Biochemist: What is the target?

Structural biologist: ZapA, a cell division protein from Bacteroidota. The antibody Fv sits on a largely helical surface that includes a short loop.

Biochemist: Here are the sequences, with each antibody chain numbered sequentially.

Target: MRDQLISVIIADRPYRVSVKSEEEEQRFREAGKLIKEKMTEYAQAYSFRDTQDILAILALQFVVESLTMSNSLQDRPKLLEQLTLIEQLLDDCLKEANAH

Starting Fv: VH: EVQLQESGTELVKPGASVKISCKASGYTDDLFPMHWVKQRPEQGLEWIGYIAPGKGNAKYNEKFKVKATLTADQSSSTAYMQLNSLTSEDSAVYFCKREVGFFLSGEYWGQGTTLTVSS VL: DIELTQSPSSLSASLGGKVTITCKASQDISGYLGWYQHKPGKGPRLLIHYSDELEPGIPSRFRGSGSGRDYSFSISNLEGGDIATYYCLQYRSGYTFGGGTKLEIK

This is the structural model for those sequences.
Amino acid sequence: MRDQLISVIIADRPYRVSVKSEEEEQRFREAGKLIKEKMTEYAQAYSFRDTQDILAILALQFVVESLTMSNSLQDRPKLLEQLTLIEQLLDDCLKEANAH
Amino acid sequence: EVQLQESGTELVKPGASVKISCKASGYTDDLFPMHWVKQRPEQGLEWIGYIAPGKGNAKYNEKFKVKATLTADQSSSTAYMQLNSLTSEDSAVYFCKREVGFFLSGEYWGQGTTLTVSS
Amino acid sequence: DIELTQSPSSLSASLGGKVTITCKASQDISGYLGWYQHKPGKGPRLLIHYSDELEPGIPSRFRGSGSGRDYSFSISNLEGGDIATYYCLQYRSGYTFGGGTKLEIK
């Protein structure tokens, strides 16, 4: 069986998620754990009136983190491009040396 | 607009206790906590902890768990920090700081309370 | 508990010059880092939040950058009014201040 249904608890409610690998299952379980930890932190520090507000701020935090991570990766394609060019130049040098 | 008024400068003897107050005026949302910060010229700024005004929960920097007690009186919009068993190491300026937005998007600082512990 | 290592602890620079201060976190703080200016007799003043976002009224010669665990703060075109101690603050989980950097201008 390739697909499994797991339950991730968020705000004391189970949500069923289909996962295709142990690696994917671990990511969902880690996400559930982080959500629970952050909800506890916000609930302790702030006097929210309901769980919806906690989840809204938590969603905002994670989306901002995701957008920031995307920006920090903007130079990665350029670095990979440069490394690929250097690798090709080295390969060309090695081929030329071996041919002679 | 929020304004934070701290209690006045204190001169105290070693071994005593002191209670510093921080009164919020203007619009105050009971959503956000009040923080306390210690400032010494040679040791810089240190976060002491916060008090959540609606629930009364306090969280402390581990260094200050025994030294400080944070409380709040919601009816008077006043937060308190009690410092116990005073020593010369407690001589500092103490600031209260109120969050008014998430993620450092807004804050107000008190004017600071200078505490001098000397014999 | 997240620790911040701020470097250097002190700086001396010339008017019109540029300085750079670094702040390294013990774990990923995902950009939740602020920079404060503190002058004697005054409360701390927030200059930058979320690693690179200038507060209203702060000149663009102040800049922040960084991600993950590694963050930088710079002041260009130094003025005498920039004599202060500068602190990083992480706010991803609790609050932690860096050790501070005292800036002197010759």

Structural biologist: Every structure here, and every verdict on whether binding rises, falls or holds, is computed rather than measured.

Biochemist: What about heavy-chain L31V, F32M and P33F?

Structural biologist: The original residues all touch target Tyr46, and Leu31 also meets Ser47 and Phe48. The variant is predicted to bind far more weakly. No reliable pose emerges; perhaps this CDR-H1 stretch loses its shape.

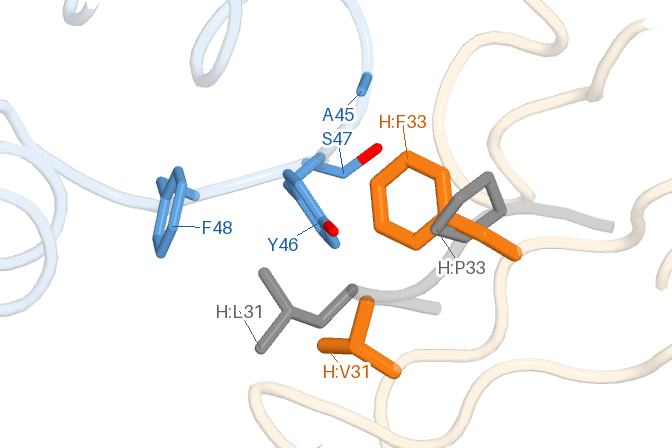
Heavy-chain L31V and P33F overlaid on the earlier pose, with old side chains gray, new ones orange and target Ala45 to Phe48 blue. These views use one predicted model apiece and draw its polar contacts as dashes; only those that persist from model to model count as bonds in the text.

Biochemist: And heavy-chain L31M with light-chain G31F and D52L?

Structural biologist: Of these positions, only Leu31 touches ZapA. Predicted binding is tighter, making this the incumbent. Met31 keeps just a backbone hydrogen bond to target Ser47, and Leu52 makes no steady contact. Light-chain Phe31 reaches target Thr68 and Met69, plausibly helping by burying nonpolar surface.

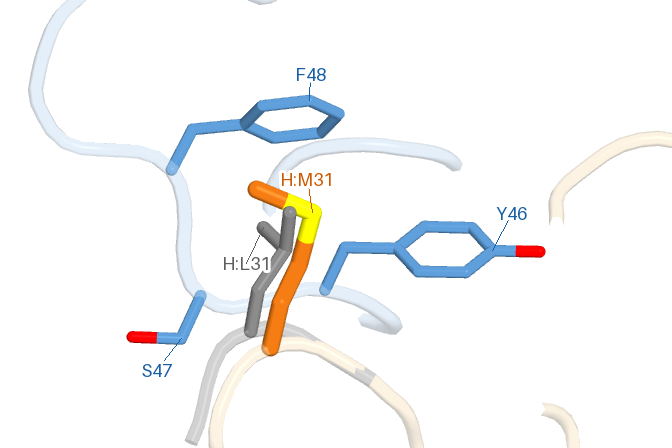
Heavy-chain L31M beside target Tyr46, Ser47 and Phe48.

Biochemist: Heavy-chain A58T with light-chain Y32H?

Structural biologist: Ala58 has no steady contact; Tyr32 lies against target Gln61 and Glu65, hydrogen-bonding to Gln61's backbone. The pair is predicted to bind more tightly and is carried forward. His32 keeps both neighbours without that bond, while Thr58's backbone bonds to target Gln44. These contacts don't clearly explain the gain.

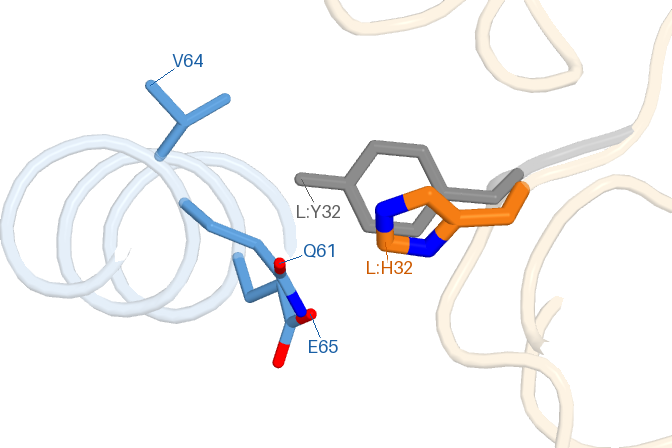
Light-chain Y32H near target Gln61, Val64 and Glu65.

Biochemist: How do heavy-chain F102R and light-chain F31H and L52M fare?

Structural biologist: Phe102, in CDR-H3, nestles among target Tyr42, Tyr46, Phe48 and Ile57. Phe31 covers Thr68 and Met69, and Leu52 grazes Thr68. Much weaker binding is predicted, with no dependable pose. Burying arginine's charge among aromatic and aliphatic groups is one likely cost.

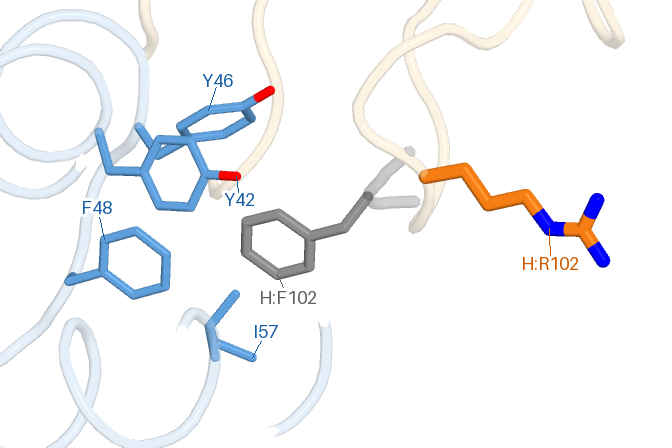
Heavy-chain F102R among target Tyr42, Tyr46, Phe48 and Ile57.

Biochemist: Heavy-chain F32V and P33R, plus light-chain S30R?

Structural biologist: Phe32 and Pro33 flank target Tyr46, and Ser30 touches Glu65. This is predicted to bind far more weakly. Arg30 forms a salt bridge with Glu65 and Arg33 hydrogen-bonds to Tyr46, but Val32 loses contact and heavy-chain Met31 loses its Ser47 bond. Disturbing CDR-H1 seemingly outweighs the new polar contacts.

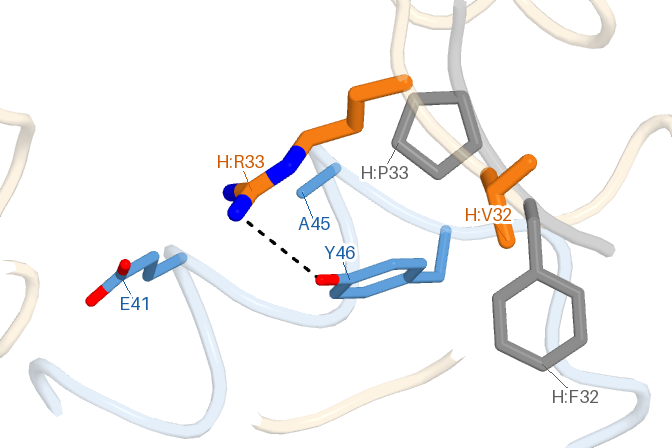
Heavy-chain P33R and F32V near target Glu41, Ala45 and Tyr46.

Biochemist: What happens with heavy-chain T58L and F102Q?

Structural biologist: Thr58 bonds to target Gln44, and Phe102 fills its hydrophobic pocket. Predicted binding drops sharply. Leu58 retains the backbone bond, but Gln102 touches only Ile57, suggesting that an amide cannot replace the ring.

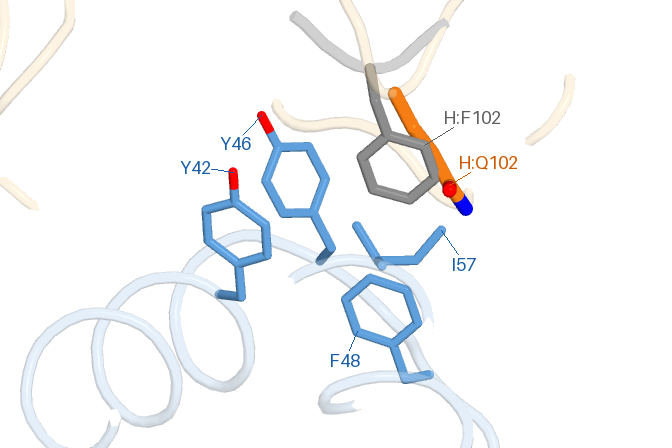
Heavy-chain F102Q with target Tyr42, Tyr46, Phe48 and Ile57.

Biochemist: Heavy-chain F32E, T58V and E99N?

Structural biologist: Phe32 and Glu99 both contact target Tyr46, Glu99 with a hydrogen bond, while Thr58 holds Gln44. The variant is predicted to bind more weakly. Glu32 still meets Tyr46, but Val58 and Asn99 disengage. Asparagine may be too short to reach the tyrosine.

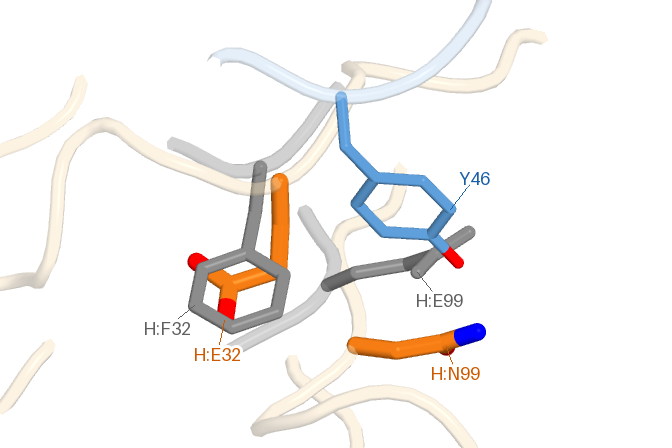
Heavy-chain F32E and E99N around target Tyr46.

Biochemist: Heavy-chain Y50F and T58V with light-chain S30F?

Structural biologist: Tyr50 rests on target Ala45, Thr58 bonds to Gln44, and Ser30 meets Glu65. Predicted binding is about unchanged, so the incumbent stays. Phe50 touches Gln44 and Ala45, Phe30 keeps Glu65, and Val58 lets go. Position 58's bond therefore looks dispensable.

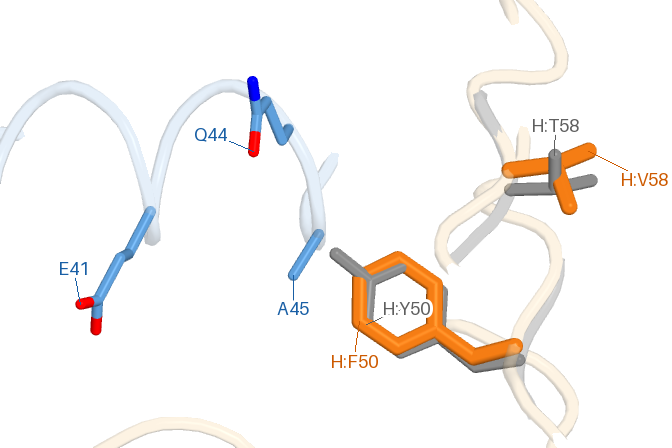
Heavy-chain Y50F and T58V near target Glu41, Gln44 and Ala45.

Biochemist: And heavy-chain Y50T with light-chain S30H and Y95V?

Structural biologist: Tyr50 and Ser30 sit as before, and Tyr95 only brushes target Tyr46. The variant is predicted to bind about as well, and is not kept. His30 stays on Glu65, while Thr50 and Val95 lose contact. Both tyrosines seem peripheral, though heavy-chain Met31 may compensate by settling against Ser47 and Phe48.

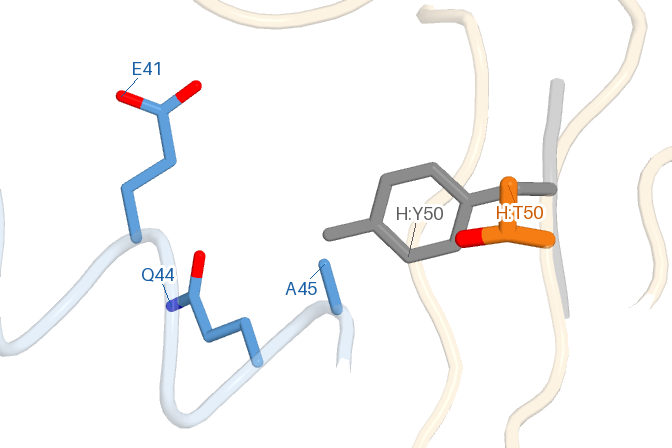
Heavy-chain Y50T near target Glu41, Gln44 and Ala45.

Biochemist: Heavy-chain M31A and F102L, with light-chain L52G?

Structural biologist: Met31 bonds to target Ser47, Phe102 occupies the pocket, and Leu52 skims Thr68. Weaker binding is predicted. Ala31 preserves the backbone bond and Gly52 touches nothing. Leu102 keeps Tyr46 and Ile57 but misses Tyr42 and Phe48, so hydrophobicity without the ring's breadth appears insufficient.

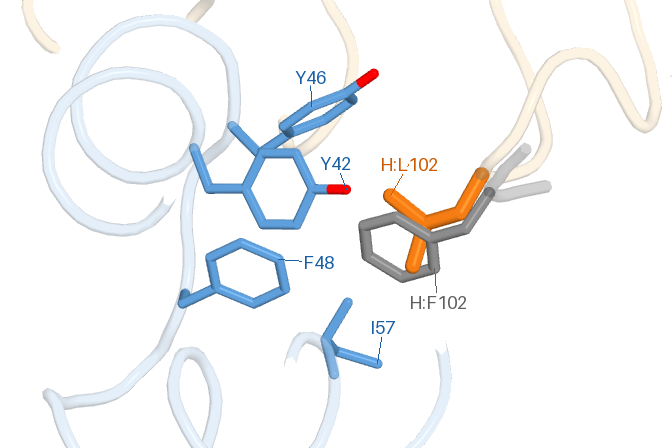
Heavy-chain F102L among target Tyr42, Tyr46, Phe48 and Ile57.

Biochemist: What of heavy-chain S105T with light-chain S30K and Y50H?

Structural biologist: Ser105 has no steady contact, and Ser30 touches target Glu65. Light-chain Tyr50 lies over Val64 and Thr68, bonding to Glu65's backbone. The variant is predicted to bind more tightly and becomes the incumbent. His50 covers the same residues but bonds to Thr68, while Thr105 stays clear. Lys30 may complement Glu65's charge, although no salt bridge appears. No mutation earns sole credit.

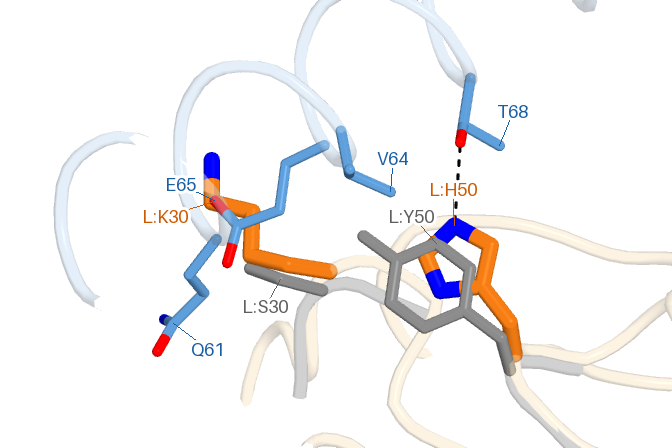
Light-chain Y50H and S30K near target Gln61, Val64, Glu65 and Thr68.

Biochemist: Heavy-chain M31V and F32L with light-chain H50L?

Structural biologist: Met31 holds target Ser47, Phe32 meets Tyr46, and His50 spans Val64 and Thr68. Predicted binding weakens. Val31 and Leu32 keep their partners, Val31 adding Phe48, but Leu50 loses Thr68 and heavy-chain Glu99 releases Tyr46. Those lost hydrogen bonds could account for it.

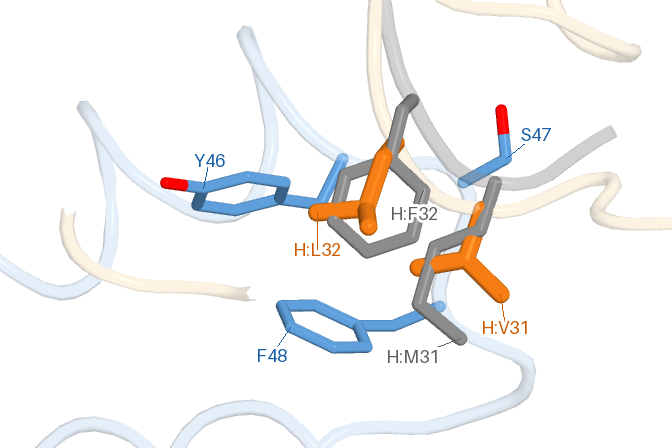
Heavy-chain M31V and F32L beside target Tyr46, Ser47 and Phe48.

Biochemist: Heavy-chain P33A, F102R and F103W?

Structural biologist: Pro33 touches target Tyr46, Phe102 fills the pocket, and Phe103 lies along Ile57, Leu60 and Gln61. This is predicted to bind much more weakly. As with the earlier Arg102 variant, no trustworthy pose results, implicating that charge without clearing the other mutations.

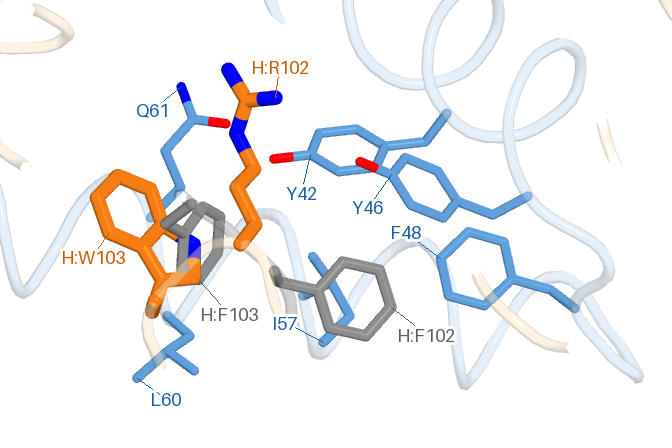
Heavy-chain F103W and F102R overlaid on the earlier pose, near target Tyr42, Tyr46, Phe48, Ile57, Leu60 and Gln61.

Biochemist: How about heavy-chain M31L with light-chain K30S and F31G, all reversions?

Structural biologist: Met31 bonds to target Ser47, Lys30 meets Glu65, and Phe31 covers Thr68 and Met69. Far weaker binding is predicted. Leu31 regains its original contacts and Ser30 keeps Glu65, but Gly31 touches nothing. Losing the light-chain ring is the likeliest cause.

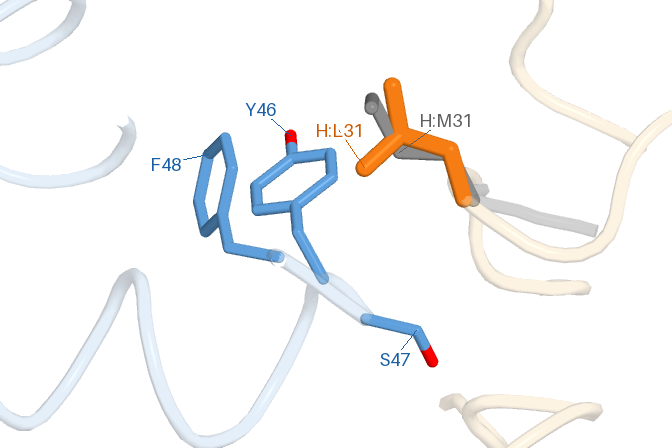
Heavy-chain M31L beside target Tyr46, Ser47 and Phe48.

Biochemist: And heavy-chain N57I with F103Y?

Structural biologist: Asn57 hydrogen-bonds to target Gln44's backbone, and Phe103 contacts Ile57, Leu60 and Gln61. The pair is predicted to bind more weakly. The new isoleucine touches Gln44 without bonding. Tyr103 bonds to target Tyr42 and Ile57's backbone but leaves Leu60; those bonds may not repay burying a hydroxyl.

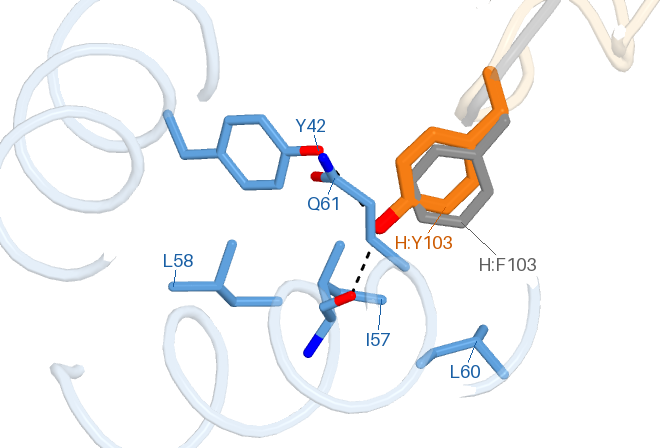
Heavy-chain F103Y near target Tyr42, Ile57, Leu58, Leu60 and Gln61.

Biochemist: Which design comes out best?

Structural biologist: The one combining heavy-chain L31M, A58T and S105T with light-chain S30K, G31F, Y32H, Y50H and D52L. It is predicted to bind far more tightly than the starting Fv, with moderate confidence in the modelled interface.

Final Fv: VH: EVQLQESGTELVKPGASVKISCKASGYTDDMFPMHWVKQRPEQGLEWIGYIAPGKGNTKYNEKFKVKATLTADQSSSTAYMQLNSLTSEDSAVYFCKREVGFFLTGEYWGQGTTLTVSS VL: DIELTQSPSSLSASLGGKVTITCKASQDIKFHLGWYQHKPGKGPRLLIHHSLELEPGIPSRFRGSGSGRDYSFSISNLEGGDIATYYCLQYRSGYTFGGGTKLEIK

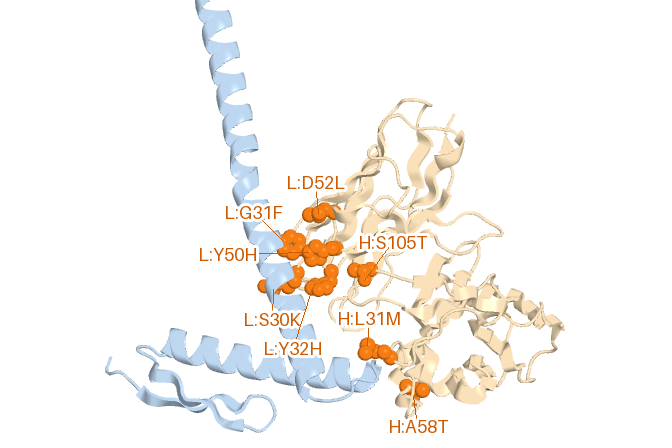
The final complex, with target pale blue, binder pale orange and side chains that differ from the start as orange spheres.

Biochemist: So what does ZapA want from a binder?

Structural biologist: With the caveat that mutations always came in groups, the predictions favor phenylalanines at heavy-chain 102 and 103, against the hydrophobic surface around target Phe48, Ile57 and Leu60. Target Tyr46 suits heavy-chain Phe32 and Pro33 alongside it, with Glu99 as its hydrogen-bond partner, and Gln44's backbone suits heavy-chain Asn57.

On the light chain, they favor Phe31 over target Thr68 and Met69, histidines at 32 and 50, and perhaps lysine at 30 near Glu65. Heavy-chain 50 and 58 look tolerant. The predictions argue against charged, polar or smaller residues at heavy-chain 102, replacing heavy-chain Pro33, and trading nonpolar contact for extra hydrogen bonds.